# Variants of a minibinder against a DinB-like domain-containing protein

An arginine projects from a loop of the target, a bacterial DinB-like domain-containing protein, close to an aspartate on a neighboring helix. This pair of opposite charges borders a helical surface rich in alanine, which an 86-residue minibinder faces with its first two helices.

Target sequence: MLRHTLATLAYRGNKALQGAPPEFATYEAGRTPGQILAHICDLFDWALQLADGKHVWRDSTPQKWNADVARFFAGLEAFDQRLASGEPLGVEAERLFQGPVADALTHVGQIAMLRRMAGCPIPGENYFVAKIETGRVGADQAAPVREF

Starting binder: GPGGPTKDEALAYLDRLYEAVFDFLEKNNGALSDEDFRKFAVFMTYQRLKIDGMKDGGFEEVMAQARAAYDAAFAKAEENARRMRQ

Computed backbone of the complex, before any changes:
């Protein structure tokens, strides 16, 4: 269940993050897309600590956009591997979803909106039919089944 | 300084190692397989998590482990890049 949500984040995140023009990361909208992306990566670090029963939070400084996109997928891979390991979780799985995972989904949606506002939109998609596969949490996502 | 690096200095060091590999790969497309880069990036994530969870020092061992992973990844990428130019 939770691992499929991570695959959903990988699919939706890949679509929202890839192909952004060089200037997108610093697009001024109160918070920049670079700041939001760094925050998503911090949420994955936080989720990994929570899975081990630790309550550790750090605000990172944005790196180059594509370096933080790679960090996004590294965080997802680490989190998916942790869940797949079968090691007991230090917090309830519902709390891992309710906190860091749901926040990350919300922020991916914010980045998608900022793409539109910055003039580099992504196409709409029917995600219900998308090929989202548990364990597939990298940038190598399947092509959309039904894009608008 | 007299206690070794601070947590912030240790984290910045890890960030620099990560970015150095990434920057090399941007200039040398394909010098590491996706799998090799992913393994490096996940390892660096865990090194960052170790430092984040530590209180007041002792970061040098984690930094050394991160440097060893960096050295291995960078050496492999450099060798592959050299072969690609031949």
């Amino acid at each position: 269940m939770l691992r499929h949500t991570l695959a959903t984040l990988a699919y939706r995140g890949n679509k929202a993050l890839q192909g952004a023009p060089p200037e997108f990361a610093t697009y001024e909208a109160g918070r920049t897309p670079g700041q939001i992306l760094a925050h998503i990566c911090d949420l994955f670090d936080w989720a990994l600590q929570l899975a081990d029963g630790k309550h550790v939070w750090r605000d990172s400084t944005p790196q180059k956009w594509n370096a933080d996109v790679a960090r996004f997928f590294a965080g997802l891979e680490a989190f998916d591997q942790r869940l797949a390991s079968g090691e007991p979780l230090g917090v309830e799985a519902e709390r891992l979803f309710q906190g860091p995972v749901a926040d990350a989904l919300t922020h991916v949606g914010q980045i998608a909106m900022l793409r539109r506002m910055a003039g580099c939109p992504i196409p709409g998609e029917n995600y219900f039919v998308a090929k989202i596969e548990t364990g597939r949490v990298g940038a190598d996502q399947a092509a959309p089944v039904r894009e608008f | 300084g007299p206690g070794g690096p601070t947590k912030d200095e240790a984290l910045a060091y890890l960030d620099r190692l990560y970015e150095a590999v990434f920057d090399f790969l941007e200039k040398n497309n394909g010098a590491l397989s996706d799998e090799d880069f992913r393994k490096f990036a996940v390892f660096m994530t865990y090194q960052r998590l170790k430092i984040d969870g530590m209180k007041d020092g002792g970061f040098e061992e984690v930094m050394a482990q991160a440097r060893a992973a960096y050295d291995a990844a960078f050496a492999k990428a450099e060798e592959n890049a050299r072969r690609m130019r031949q």

All structures and binding outcomes described here are computational estimates, and none has been measured. Each variant makes one edit to the template, the best design so far, and the edit is carried forward only if it improves predicted binding.

## L49→A

Binder L49, on helix 2, rests against target D45, L48 and Q49, and its backbone hydrogen-bonds to Q49. Shortening it to alanine has essentially no predicted effect on binding, so the template keeps leucine. The backbone bond survives, and new contacts elsewhere, including binder Y46 against target L48, may offset the lost packing.

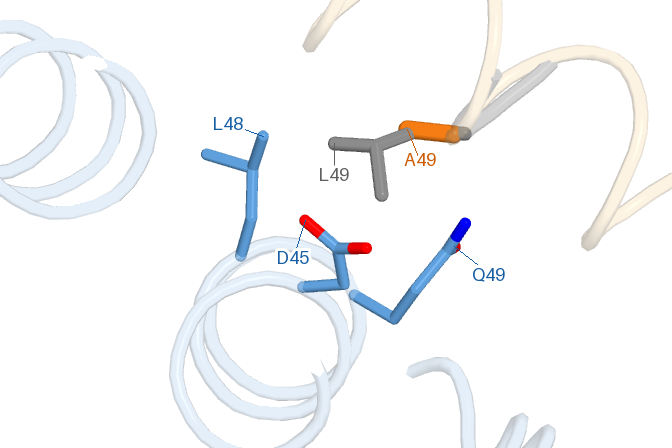
L49→A with the old side chain in gray, the new one in orange, and target D45, L48 and Q49 in blue. The close-ups each come from a single predicted structure, whose polar contacts are dashed; only those that persist from model to model count as bonds in the text.

## R48→E

Binder R48, on helix 2, forms a salt bridge with target D45 while lying near the target's like-charged R58 and R71. Put simply, glutamate here is predicted to make the binder stick far less tightly. The variant cannot be placed reliably on the target. Pairing with D45 probably matters more than relieving repulsion from the arginines, and R48 stays.

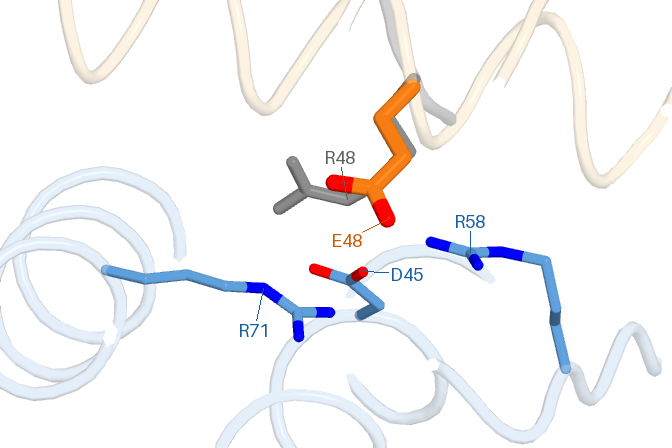
R48→E laid onto the template's pose, with target D45, R58 and R71.

## D23→Q

On helix 1, binder D23 makes a salt bridge to K64 in a target loop. Predicted binding after the edit to glutamine is reduced, and the template is unchanged. Q23 finds no lasting partner, which suggests that a neutral amide cannot substitute for the negative charge.

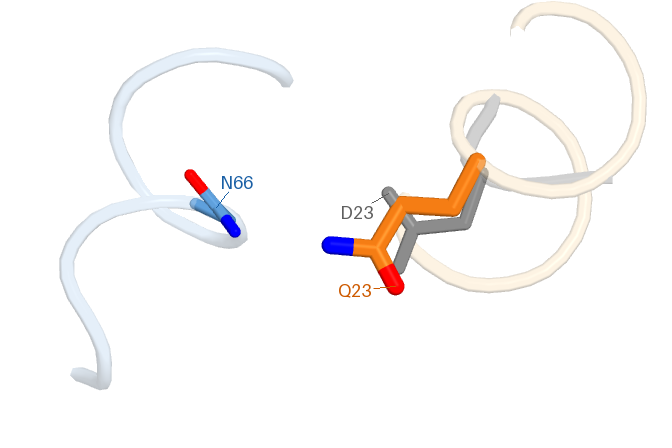
D23→Q near target N66, with the template laid onto the variant's pose.

## T45→Y

Binder T45, on helix 2, only grazes target D45, L48, A74, G75 and A78. Tyrosine is computed to be strongly unfavorable and is not kept. The ring packs against all of these residues and hydrogen-bonds to D45, but binder V42 loses target A78 and binder L49 loses its packing on target Q49. The bulk may displace its neighbors, although the contacts alone do not explain so large a loss.

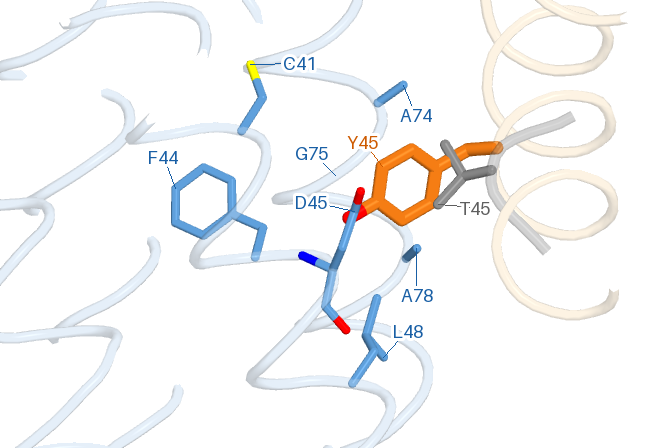
T45→Y among target residues including D45, L48, A74, G75 and A78.

## F22→L

The ring of binder F22, on helix 1, covers target N66, A67 and A70. With leucine, the binder is expected to hold less tightly, so F22 remains. L22 reaches the alanines but not N66, and binder Y18 loses its hydrogen bond to the backbone of target A67. A broad ring seems to cover this surface better than a smaller, branched side chain.

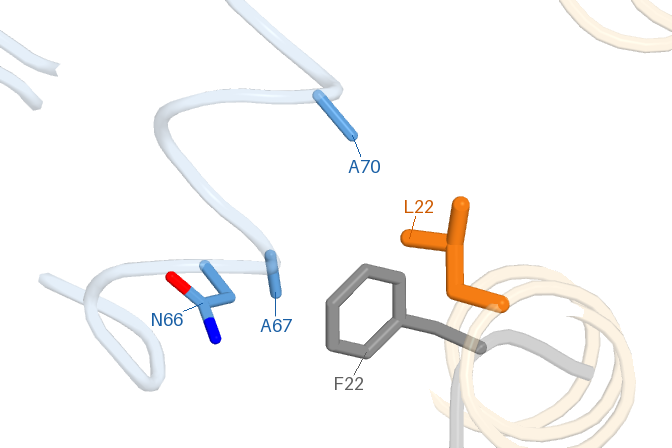
F22→L beside target N66, A67 and A70.

## V42→L

Binder V42, on helix 2, lies against target E77 and A78. Modelled binding after the edit to leucine is improved, and this variant becomes the template. L42 has the same partners, but on helix 1, binder Y18 gains target Q63, while binder E19 and E26 engage target K64. Binder Y46 loses its hydrogen bond to target A78, and binder L49 its packing on target Q49. The longer side chain may seat the binder in a way that favors helix 1.

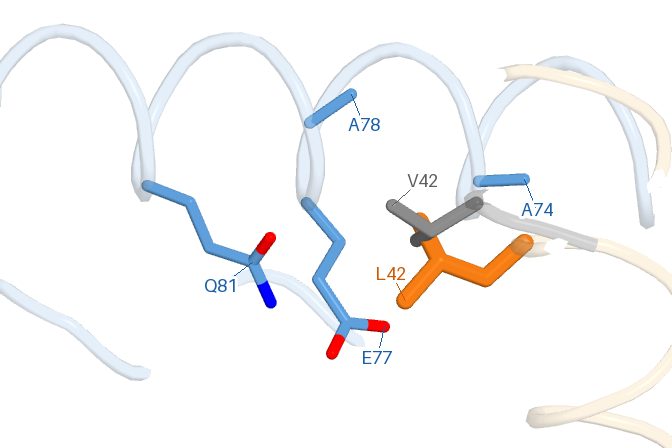
V42→L beside target A74, E77, A78 and Q81.

## Y18→S

Binder Y18, on helix 1, presses against target Q63 and A67 and hydrogen-bonds to the backbone of A67 and R71. Serine is strongly unfavorable in the prediction, and tyrosine is retained. S18 merely brushes Q63. It still has a hydroxyl, but presumably lacks both the reach and the packing surface of the ring.

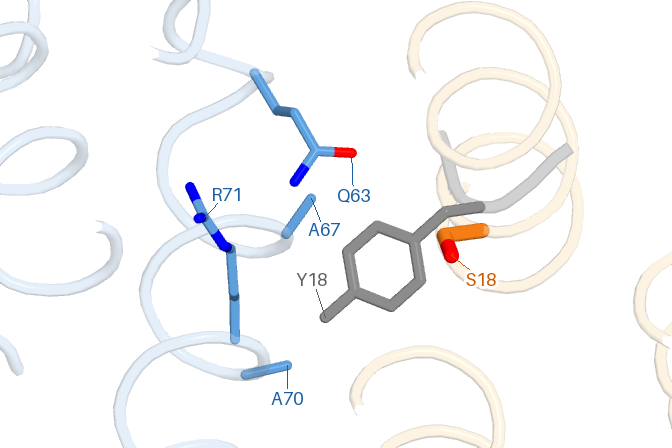
Y18→S with target Q63, A67, A70 and R71.

## E19→D

Next along helix 1, binder E19 lies against target Q63 and K64 and hydrogen-bonds to the K64 backbone. Aspartate is predicted to loosen the binder's hold greatly, so E19 stays. No dependable bound arrangement emerges. Since the charge is the same, the likely cause is a side chain too short to reach the loop backbone.

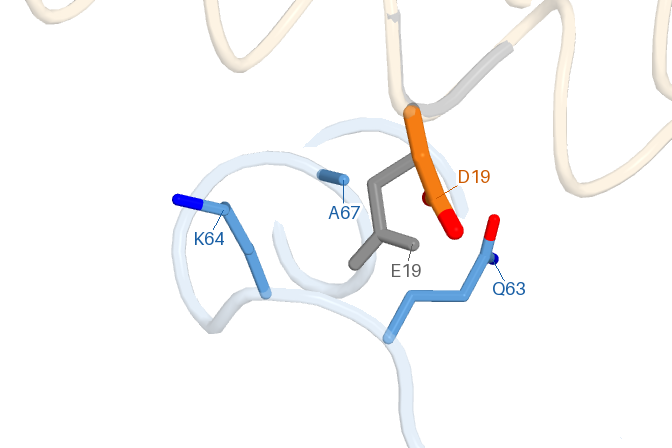
E19→D laid onto the template's pose, with target Q63, K64 and A67.

## T45→S

In the current template, binder T45 sits against target A74. Computed binding after the edit to serine is sharply reduced, and threonine is kept. The binder's placement becomes uncertain, perhaps because threonine's methyl group fills a small space over A74. Together with the tyrosine variant, this suggests a narrow tolerance for size.

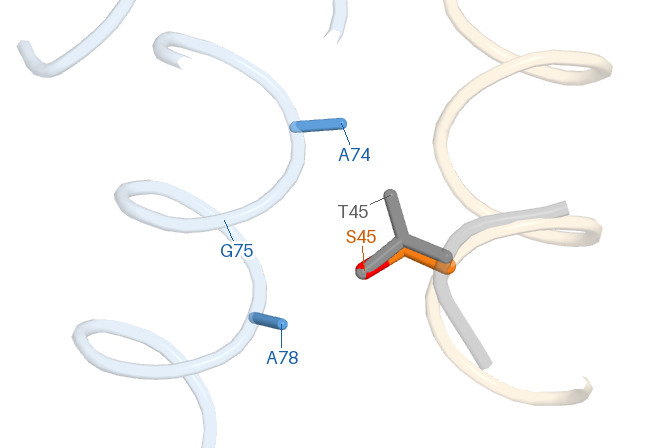
T45→S beside target A74, G75 and A78.

## A41→E

Binder A41, on helix 2, makes only light contact with target A70 and A74. Glutamate is predicted to be highly unfavorable and is dropped. The complex has no well-defined geometry. A long, charged side chain probably finds neither room nor a compensating charge against these alanines.

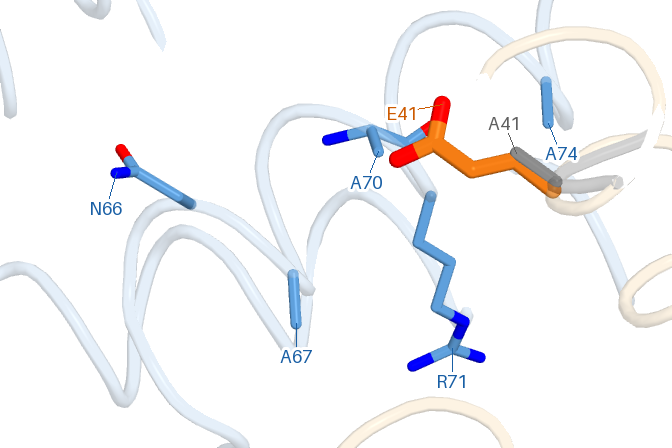
A41→E laid onto the template's pose, near target A70, R71 and A74.

## D15→Q

Binder D15, on helix 1, just reaches target Q63. With glutamine, the binder is expected to stick much as before, and the template keeps aspartate. Q15 packs more fully on Q63, but binder E19, F22 and T45 lose contacts with target K64, A70 and A74, respectively. The gains and losses may cancel.

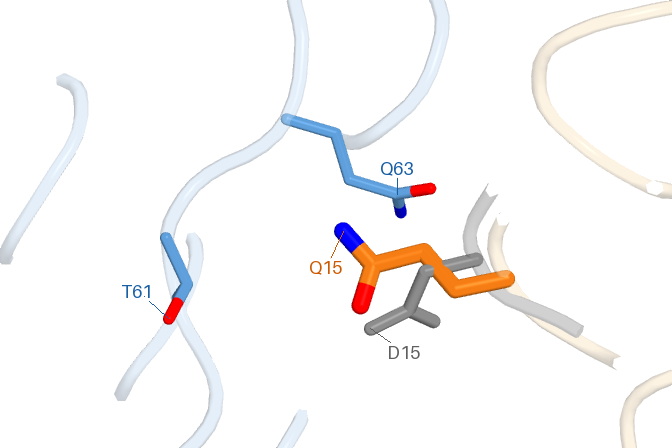
D15→Q beside target T61 and Q63.

## R48→Y

Binder R48 still pairs with target D45, close to the positive charge of target R71. Predicted binding after the edit to tyrosine is greatly reduced, so arginine remains. No reliable placement is found. Both an acidic and an aromatic replacement fare badly, which points to the salt bridge as the important feature.

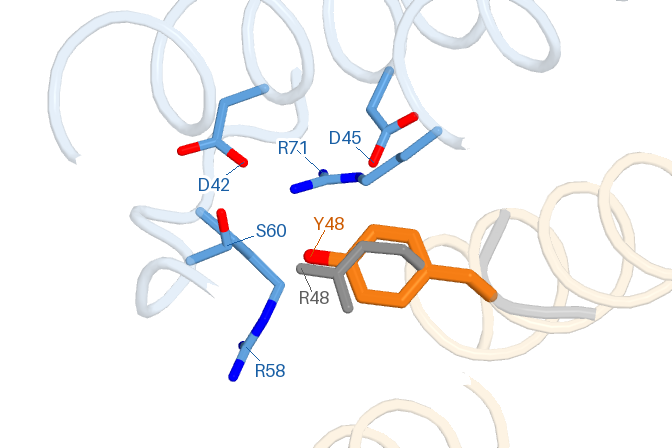
R48→Y laid onto the template's pose, near target D45, R58 and R71.

## M84→L

Binder M84 lies on helix 3 and has no persistent contact with the target. Leucine has no appreciable predicted effect and is not adopted. L84 is likewise unengaged, as seems reasonable for a conservative edit outside the interface.

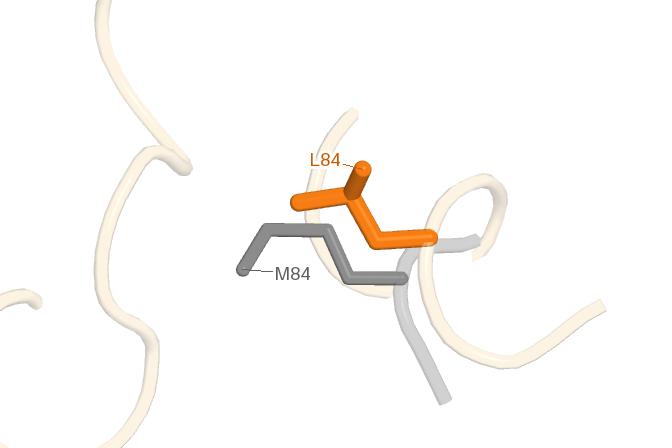
M84→L, with no target residue near enough to be drawn.

## R38→Y

Binder R38, on helix 2, makes glancing contact with target E77. Put simply, tyrosine makes the modelled binder stick far less tightly, and R38 stays. Y38 has no stable partner, a salt bridge from binder D8 to target R58 disappears, and binder R48 comes near the like charge of R58. Attraction to E77 may orient the binder more than the light contact implies.

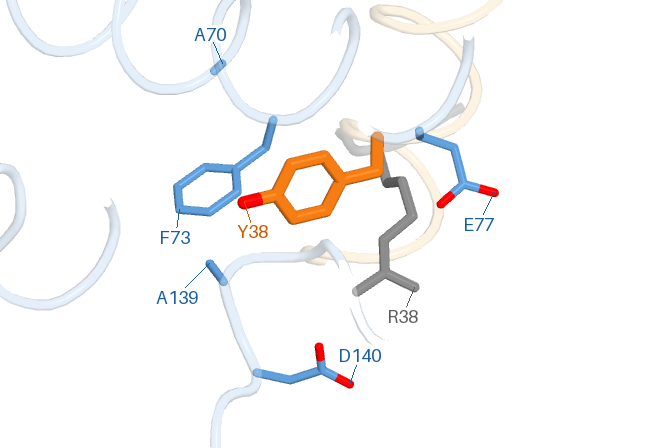
R38→Y with target A70, F73, E77, A139 and D140.

## R38→N

The same binder arginine, within reach of target E77, is next replaced by asparagine. Predicted binding is reduced, though less than with tyrosine, and the template stands. N38 does not engage the target. Both replacements remove a positive charge near E77, a plausible shared cause, and the ring may carry an added steric cost.

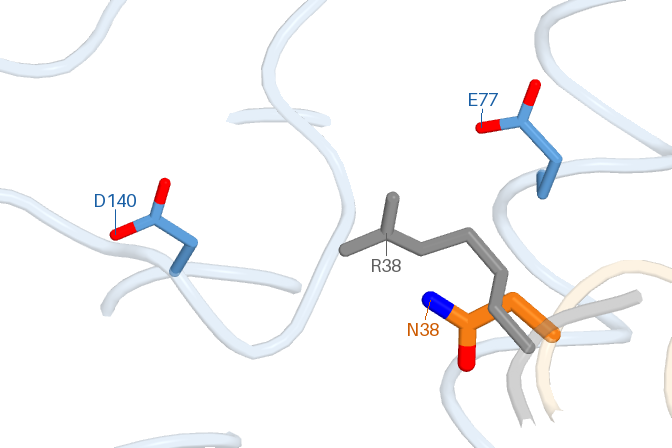
R38→N with target E77 and D140.

## D52→L

Binder D52, on helix 2, forms a salt bridge with target R58 but also lies near the negative charge of target D45. Leucine is computed to be favorable and joins L42 in the template. L52 packs against target D45, V56 and R58. Binder D15 takes over from D8 in pairing with R58, and the backbone of binder G53 hydrogen-bonds to target K54. Added packing and relief of repulsion from D45 apparently outweigh the lost bridge.

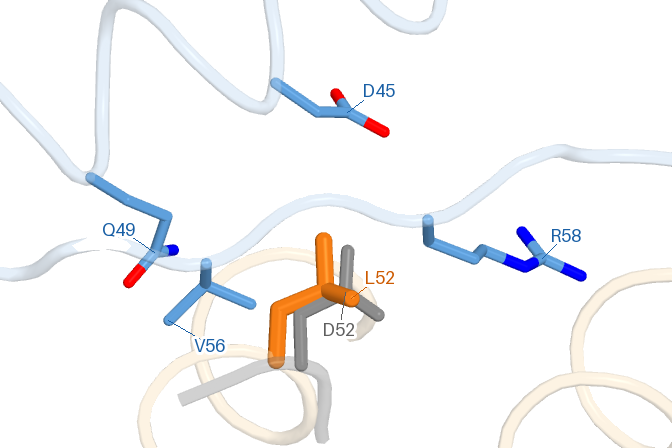
D52→L beside target D45, Q49, V56 and R58.

## G53→Y

Binder G53, on helix 2, meets target K54 through that backbone hydrogen bond. Tyrosine is expected to make the binder hold much less tightly, and glycine is retained. The bound arrangement becomes unreliable. The backbone may approach the target too closely here to leave room for a ring.

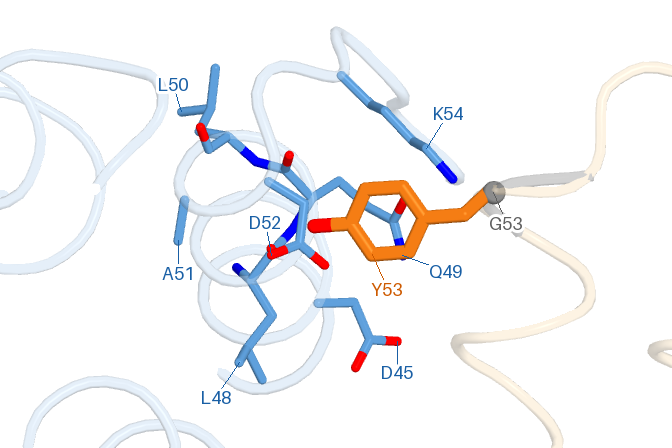
G53→Y laid onto the template's pose, near target L48, Q49 and K54.

## E26→Q

Binder E26, on helix 1, forms a salt bridge with target K64. Modelled binding after the edit to glutamine is greatly reduced, so E26 stays. Q26 instead hydrogen-bonds to the backbone of target T61, and binder Y18 loses its packing on target Q63. The side chains are similar in size, which implicates the missing charge.

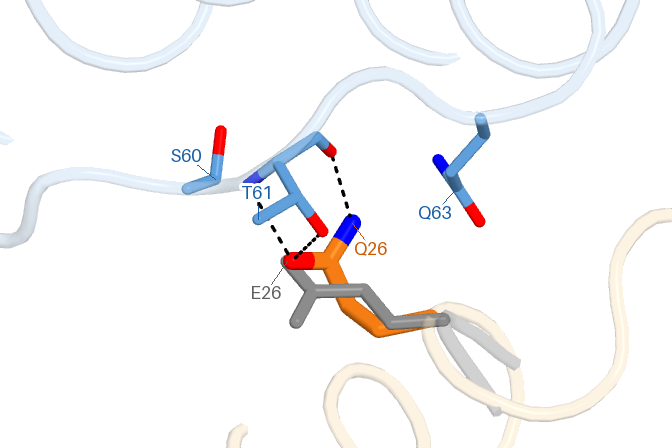
E26→Q near target S60, T61 and Q63, with the template laid onto the variant's pose.

## F37→I

Binder F37, on helix 2, leans on target A70. Isoleucine is favorable in the prediction and is carried forward. I37 only skims A70, while binder A41 now packs against it. The smaller side chain may let helix 2 settle closer to the target.

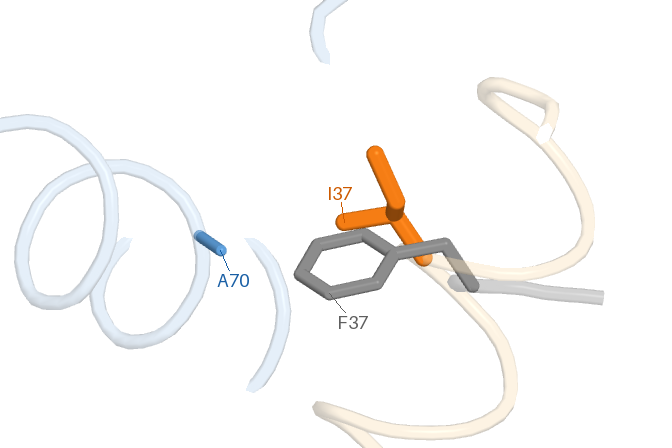
F37→I beside target A70.

## The design with V42→L, D52→L and F37→I

The best design overall combines these three edits and is predicted to bind far better than the starting binder, with a confidently modelled interface.

Final binder: GPGGPTKDEALAYLDRLYEAVFDFLEKNNGALSDEDIRKFALFMTYQRLKILGMKDGGFEEVMAQARAAYDAAFAKAEENARRMRQ

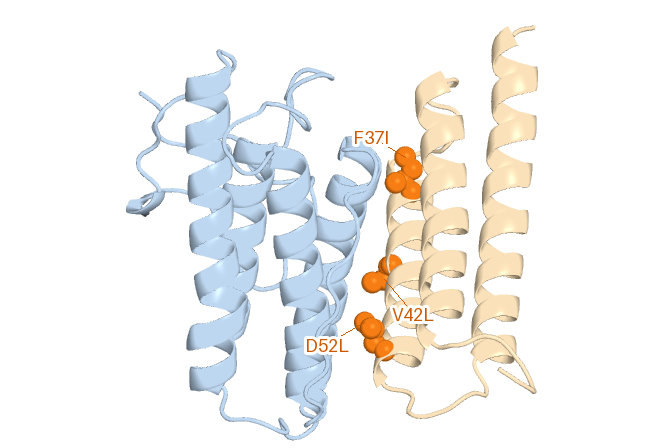
The final complex, with the target in pale blue, the binder in pale orange, and the side chains from V42→L, D52→L and F37→I as orange spheres.

## What the target wants from a binder

Over the target's alanine-rich helix, the predictions favor closely matched side chains: aromatic rings at binder positions 18 and 22, isoleucine at 37, leucine at 42, and compact alanine and threonine at 41 and 45. Where target D45 and R58 present opposite charges together, leucine at binder position 52 is preferred to aspartate.

Around this packing, they favor specific charged partners. Binder R48 pairs with target D45, binder R38 with target E77, and binder D23 and E26 with target K64, whose backbone is reached by the full length of binder E19. Binder positions 15, 49 and 84 tolerate the one replacement tried at each, although D15 pairs with target R58 only in a later template.

The predictions argue against neutralizing or reversing the binder's charges at 23, 26, 38 and 48, trimming its side chains at 18, 19, 22 and 45, and placing glutamate at 41 or a large ring at 45 or 53.